Reading a minibinder's interface, swap by swap

The starting design is a 70-residue helical minibinder modelled against the strands and adjoining loops of its target, a hemoglobin-interacting domain-containing protein from Paenibacillus sp. USDA918EY. All structures and changes in binding here come from computation, not experiment.

Target sequence: ATAPNADTVRITFTDDAAWRDNITGVYLNGNSAPIHSSRVNRSTAGMIEINLSGASLKPGTHQFLIKAEGYADAVVTIEVPVPLSAPNLTGTAPNADTVRITFYDDAAWRDNITGVYQDGNSVPIHSSRVNRSTAGMIEINLSGASLKPGTHQFLIKAEGYEDVTVLIIMDR

Starting design: SLTAAEEQMFRTIVRHFRAGGRAALHPFLREQMSPSLARELERLLAGATDEAAMRRAFREFLRRVDEASQ

Predicted structure:
């Protein structure tokens, strides 16, 4: 079993379609109520995928109990790793079209960035606007979507790392 | 309360201030903001006697920045 991100759990096994088709409930960490069936995708041979959006697993050991009609209960343990720390960020906006985020370089973090999000937007800044090729710096081109005056927050996500944010003050 | 981004900047402000007072803090602020905003934040922080008061001053500063920007 794996957890490719905090919201998704994949339990893999040598497929038994009869067992998979007869699953009656999936129970997390001894809970008396099963995970809602809409969150449990059992349509793929050899795999059950569980969507935990809104109730993401914390780091540590978690147990899933799978009940199926006519079968003994199955217990699956997964380990959710503690994410690595992201670097401390400093951000500036030298003009309304440019954001520079600086940090003591961490090439592994920088190379694993998966998205940069402005001001709580659910859609990331297009990757073509994000230059992460320089050690210790990420430069963002906002031409055509210039920063308005005020405070701005940029969220940076990286695979295997804690999310990190930085405050940008635009005072022009 | 402060957002994660605001908290990170606040922690950096406190670190510079503890390392060398206003003289250490001023260059950092000037990297982040205009001279007038840096002076405003320094003025609000001058009245703070502990970290909790500094946090309140910083929160008030951010509120003013956003209000002035509409």
């Amino acid at each position: 079993a794996t957890a490719p991100n905090a919201d998704t759990v994949r339990i893999t096994f040598t497929d038994d379609a009869a067992w998979r088709d007869n699953i009656t409930g999936v129970y997390l960490n001894g809970n008396s109520a099963p995970i809602h069936s809409s969150r449990v995708n059992r349509s793929t041979a050899g795999m059950i995928e569980i969507n935990l959006s809104g109730a993401s697993l914390k780091p540590g050991t978690h147990q899933f109990l799978i009940k199926a009609e006519g079968y003994a209960d199955a217990v699956v343990t997964i380990e959710v790793p503690v994410p690595l720390s992201a670097p401390n960020l400093t951000g500036t906006a030298p003009n309304a079209d440019t954001v520079r985020i600086t940090f003591y370089d961490d090439a592994a973090w920088r190379d694993n960035i998966t998205g940069v999000y402005q001001d709580g937007n659910s859609v990331p800044i297009h990757s073509s606007r994000v230059n992460r090729s320089t050690a210790g710096m990420i430069e963002i081109n906002l031409s055509g979507a210039s920063l308005k005056p005020g405070t701005h927050q940029f969220l940076i996500k990286a695979e295997g790392y804690e999310d990190v944010t930085v405050l940008i003050i635009m005072d022009r | 309360s402060l957002t994660a981004a605001e908290e990170q900047m606040f922690r950096t402000i406190v670190r510079h201030f503890r390392a060398g007072g206003r003289a250490a803090l001023h260059p950092f602020l000037r990297e982040q903001m205009s001279p007038s905003l840096a002076r405003e934040l320094e003025r609000l922080l001058a009245g703070a006697t502990d970290e909790a008061a500094m946090r309140r001053a910083f929160r008030e500063f951010l509120r003013r920045v956003d209000e002035a920007s509409q």

The binder's first helix lies across the target's strands, with Ala5, Glu6 and Met9 gathered around target Leu167. Binder Met33, in a loop, rests against target Ile169, while Ser34 and Leu37 meet target Asp171. The fourth helix reaches the target from Pro149 to Thr151.

Each trial is compared with the parent sequence, the best design up to that point. Swaps are always in the binder, and residues numbered above 70 belong to the target.

1. How would you rate Ala5Gly: helpful, harmful or neutral? Harmful, the prediction says. Ala5, in the first helix, nestles against target Gln153, Thr165, Val166 and Leu167. Glycine keeps the backbone hydrogen bond to Thr165 and adds one to Gln153, but the packing disappears. The methyl group probably fills a small space, and glycine also tends to destabilize helices. Alanine stays.

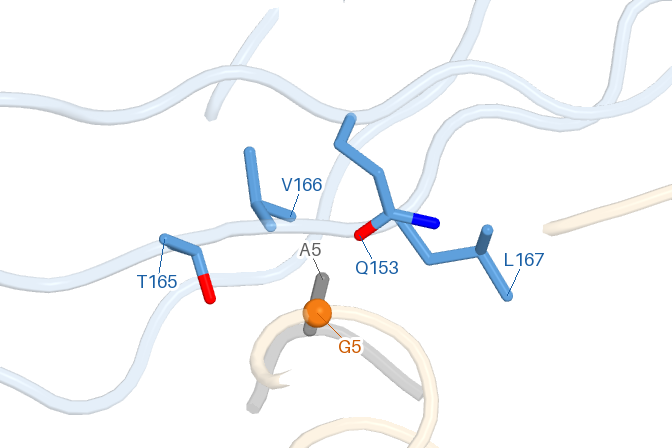
Ala5Gly beside target Gln153, Thr165, Val166 and Leu167, with the old side chain gray, the new one orange and target residues blue. The close-ups each come from a single predicted structure, whose polar contacts are dashed; the discussion ignores those that don't recur across predictions.

2. Does Met33Arg strengthen the binder's hold on the target? No, predicted binding gets far weaker. Met33 lies against target Ile169, whereas the arginine variant cannot be placed reliably, so its contacts are unknown. A charged group plausibly suits this hydrophobic spot poorly. The swap is dropped.

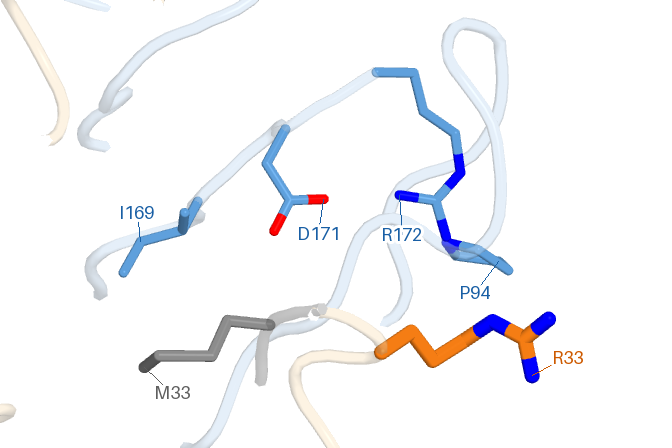
Met33Arg, laid onto the earlier design's pose, with target Pro94, Ile169, Asp171 and Arg172.

3. Which word fits the binding of Ser36Arg, stronger or weaker? Stronger, as computed. Ser36, in the third helix, has no lasting contact with the target, but arginine reaches Asp171 and forms a salt bridge. That attraction appears to outweigh the like charge of target Arg172 nearby. Binder Ser34 trades its backbone hydrogen bond to Asp171 for packing, and Val65 shifts from target Thr151 to Ile169. Arg36 joins the parent sequence.

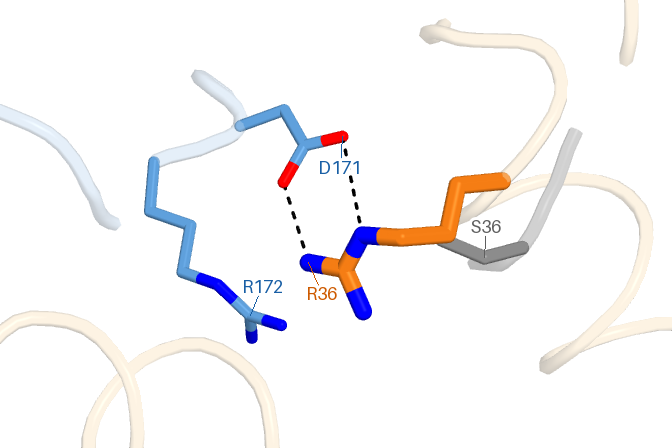
Ser36Arg with target Asp171 and Arg172.

4. If the binder carried Gln8Asn/Thr12Asn, would it bind more strongly? Yes, it is expected to. In the first helix, Gln8 hydrogen-bonds to the backbone of target Leu89 and Thr165, while the shorter Asn8 simply rests against Thr165. Thr12 has no steady partner, but Asn12 hydrogen-bonds to target Asn88 and the Leu89 backbone and touches Thr90. An amide can both donate and accept hydrogen bonds, which suits this polar loop.

Elsewhere, binder Ala4 gains a backbone hydrogen bond to target Thr165 and Phe28 meets Thr90, while Thr3 lets go of Gln153 and Asp66 loses its bond to the Thr151 backbone. Neither swap is tested alone, so they share the credit, and both are kept.

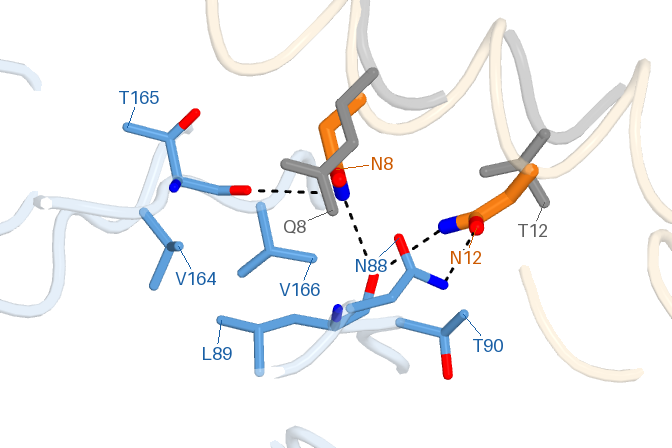
Gln8Asn/Thr12Asn with target Asn88, Leu89, Thr90 and Thr165.

5. Would you say Ala68Ser/Ser69Trp binds more tightly or more loosely than the parent sequence? More loosely, by prediction. Near the end of the fourth helix, Ala68 grazes target Arg172, and serine there finds no steady partner. Ser69 touches target Pro149, while tryptophan spreads over Pro149, Gly150, Asp171 and Arg172. However, binder Val65 loses Ile169. Covering polar loops may be a poor exchange for that hydrophobic contact, though the swaps cannot be judged separately. Neither is kept.

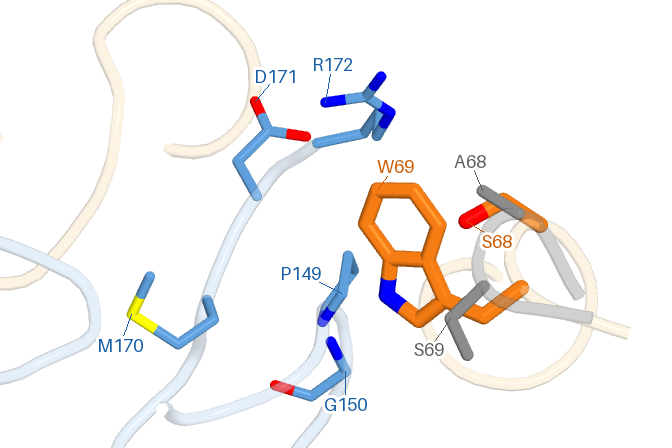
Ala68Ser/Ser69Trp with target Pro149, Gly150, Asp171 and Arg172.

6. Does Gln32Val help, hurt or make no difference? It helps predicted binding. At this second-helix position, glutamine and valine alike only brush target Thr90, Gly91, Thr92 and Ile169, and binder Ser69 loses its contact with Pro149. The contacts do not explain the gain, although a compact nonpolar side chain might be easier to shield from water here. Val32 is carried forward.

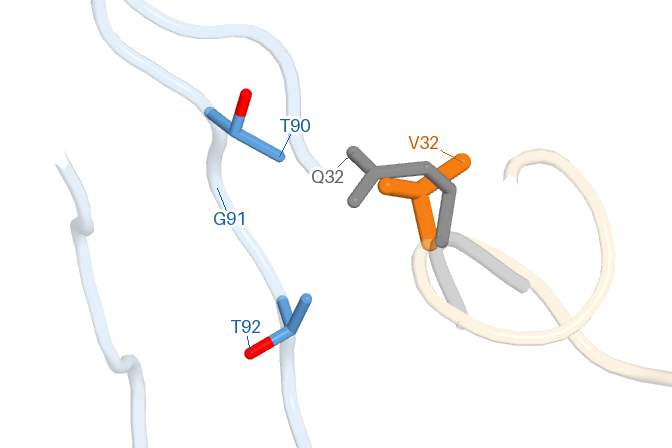
Gln32Val with target Thr90, Gly91 and Thr92.

7. Does Leu37Glu firm up the binder's grip? No, modelled binding weakens. Leu37, in the third helix, leans on target Asp171. Glutamate still touches it but sets one negative charge beside another, a likely source of repulsion. Binder Val65 also loses target Ile169, although Ser69 regains Pro149. Leucine remains.

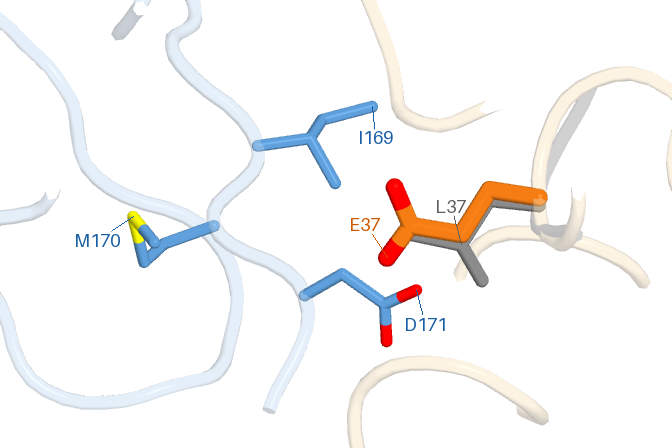
Leu37Glu with target Ile169, Met170 and Asp171.

8. Is the Glu6Asp/Leu37Val variant a stronger or a weaker binder? Far weaker, according to the prediction. In the parent sequence, Glu6 lies against target Leu167 and Leu37 against Asp171, but the variant has no dependable binding position. Both replacements are shorter and less favorable in helices, so lost reach or a less stable fold could be responsible. Neither swap can be singled out, and both are discarded.

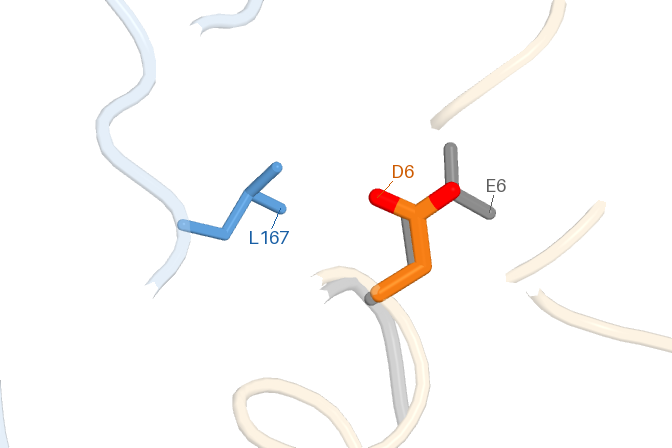
The Glu6Asp swap, laid onto the earlier design's pose, with target Leu167.

9. With Glu31Ala/Leu37Tyr, would binding get stronger? No, it is computed to stay about the same. Glu31, in the second helix, touches target Thr92, and alanine makes a backbone hydrogen bond to it instead. Tyr37 keeps leucine's contact with Asp171 and extends to Ile169. Binder Asn8 also gains a hydrogen bond to target Asn88, Arg36 presses closer to Asp171, and Ser69 meets Pro149. The added contacts bring no net benefit, and the parent sequence stands.

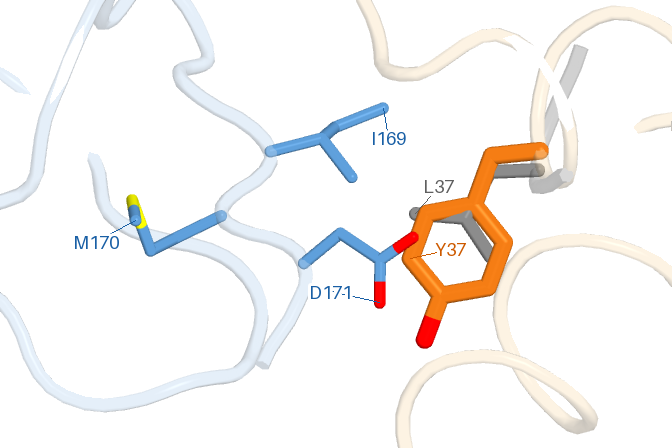
The Leu37Tyr swap with target Ile169, Met170 and Asp171.

10. Can you tell whether Arg15Tyr/Leu62Ala binds more tightly or more loosely than the parent sequence? More loosely, in the model. Arg15, in the first helix, hydrogen-bonds to target Asn88, whereas tyrosine makes no lasting contact. Leu62, in the fourth helix, skims target Thr151, Leu167 and Ile169, and alanine reaches only Thr151. Binder Val65 and Asp66 gain contacts with Thr151, apparently too little to compensate. The lost hydrogen bond, the lost hydrophobic bulk or both may matter. The pair is set aside.

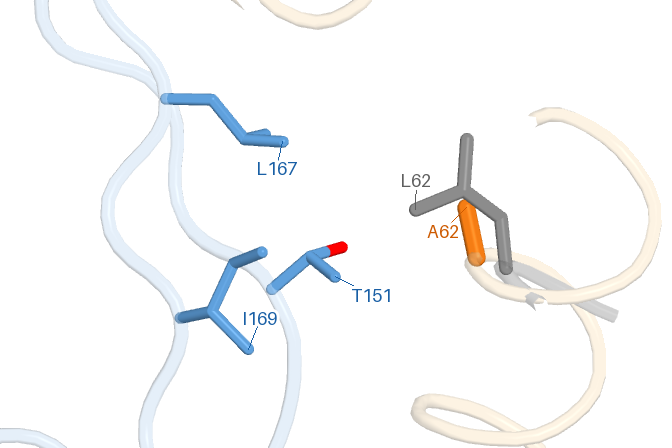
The Leu62Ala swap with target Thr151, Leu167 and Ile169.

11. Is Ala5Lys helpful, harmful or neutral? Very harmful to predicted binding. Ala5 fits against target Gln153 and Leu167, with its backbone bonded to Thr165. With lysine, no trustworthy complex emerges. The helix probably sits too close to the strands here to admit a long, charged side chain. Alanine is retained.

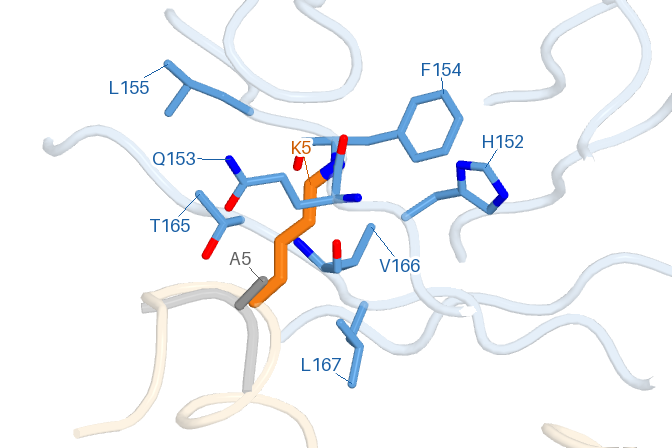
Ala5Lys, laid onto the earlier design's pose, with target Gln153, Thr165, Val166 and Leu167.

12. Does Phe28Tyr/Leu37Asn strengthen the hold on the target? No, it is expected to weaken it. Phe28, in the second helix, rests on target Thr90, which tyrosine only grazes. Asn37 replaces leucine's packing with a hydrogen bond to Asp171, and binder Arg36 loses its salt bridge to that same residue. That loss may outweigh the new contacts of the binder's tail with target Arg172 and Pro149, though neither swap is isolated. Both are left behind.

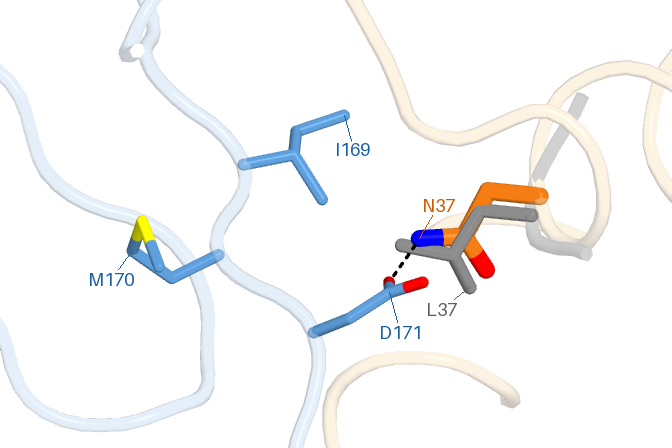
The Leu37Asn swap with target Ile169, Met170 and Asp171.

13. Stronger or weaker: which describes binding with Ala5Leu? Much weaker, as modelled. Alanine's close fit against target Gln153 and Leu167 gives way to a complex too uncertain to read. Leucine is uncharged yet fares badly, like lysine, which points to size as the problem. Since glycine also loses ground, this site seems to need a side chain that is small but present. Ala5 stays.

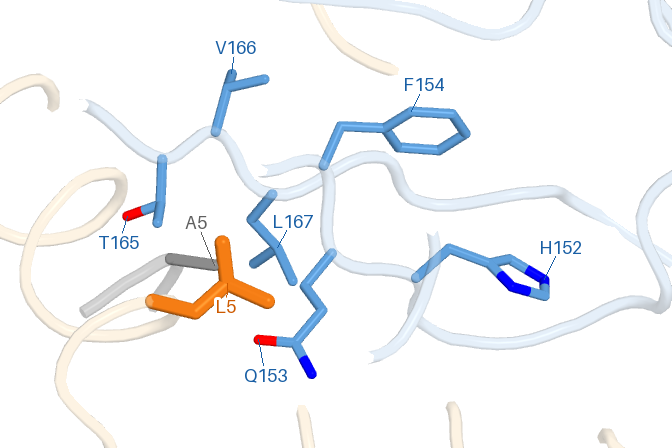
Ala5Leu, laid onto the earlier design's pose, with target Gln153, Thr165, Val166 and Leu167.

14. If the binder carried Glu31Arg, would binding improve? No, the prediction is about unchanged. Glu31 lies against target Thr92, while arginine lightly touches Thr90, Thr92 and Thr102. These neighbors are uncharged, which may be why reversing the charge matters so little. The swap is not adopted.

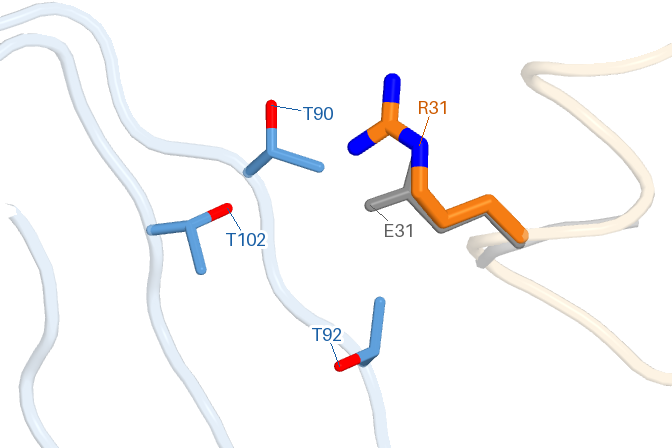
Glu31Arg with target Thr90, Thr92 and Thr102.

15. Would you expect Ala4Ser to bind more tightly or more loosely than the parent sequence? Neither, as it is predicted to bind about as well. Both residues hydrogen-bond to target Thr165 through their backbone in the first helix. Serine adds some packing there, and binder Ser69 regains Pro149. A backbone bond needs no particular side chain, which may explain the tolerance. The parent sequence is unchanged.

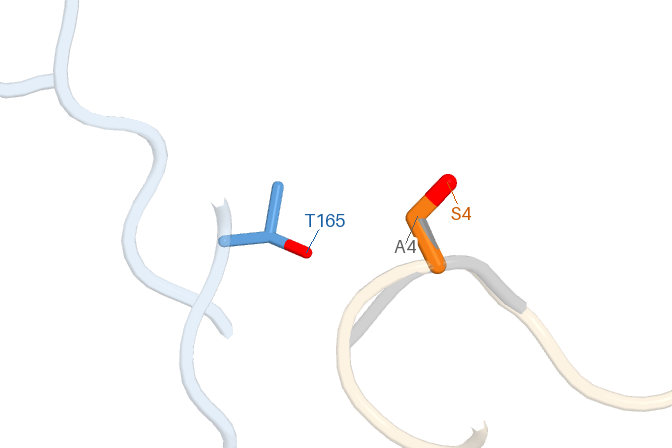
Ala4Ser with target Thr165.

The best design overall comes from trial 6 and carries Gln8Asn/Thr12Asn/Gln32Val/Ser36Arg. It is predicted to bind far better than the starting design, with a confidently modelled interface.

Final design: SLTAAEENMFRNIVRHFRAGGRAALHPFLREVMSPRLARELERLLAGATDEAAMRRAFREFLRRVDEASQ

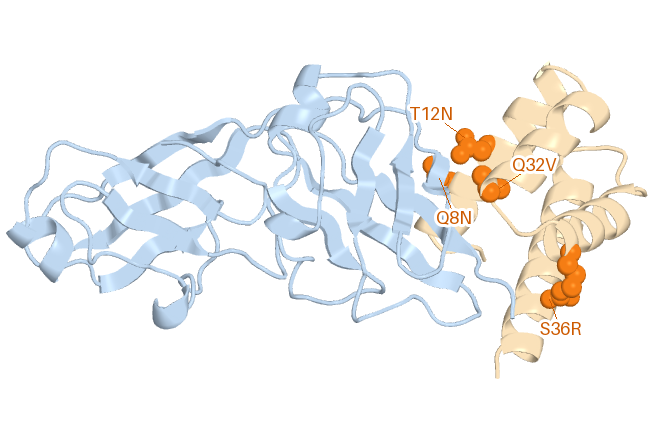
The whole final complex, with the target pale blue, the binder pale orange and side chains that differ from the start as orange spheres.

For this target, the predictions favor a close hydrophobic fit flanked by polar contacts. Binder Ala5, Glu6 and Met9 cover target Leu167, while Met9, Phe61 and Val65 meet Ile169. Position 5 does best as alanine, and methionine at 33 and valine at 32 are preferred to the more polar alternatives tried. On one flank, Asn8 and Asn12 are favored as a pair, with Asn12 and Arg15 hydrogen-bonding to target Asn88 and Phe28 resting on Thr90. On the other, target Asp171 is well served by a positive Arg36, a hydrogen-bonding Ser34 and an uncharged Leu37. Positions 4 and 31 tolerate the changes tried.

The predictions argue against glycine or bulk at position 5, arginine at 33 and a negative charge at 37. They also caution against shortening 6 and 37 together, and against giving up the salt bridge or the contacts with Ile169 for extra contact with the target's loops.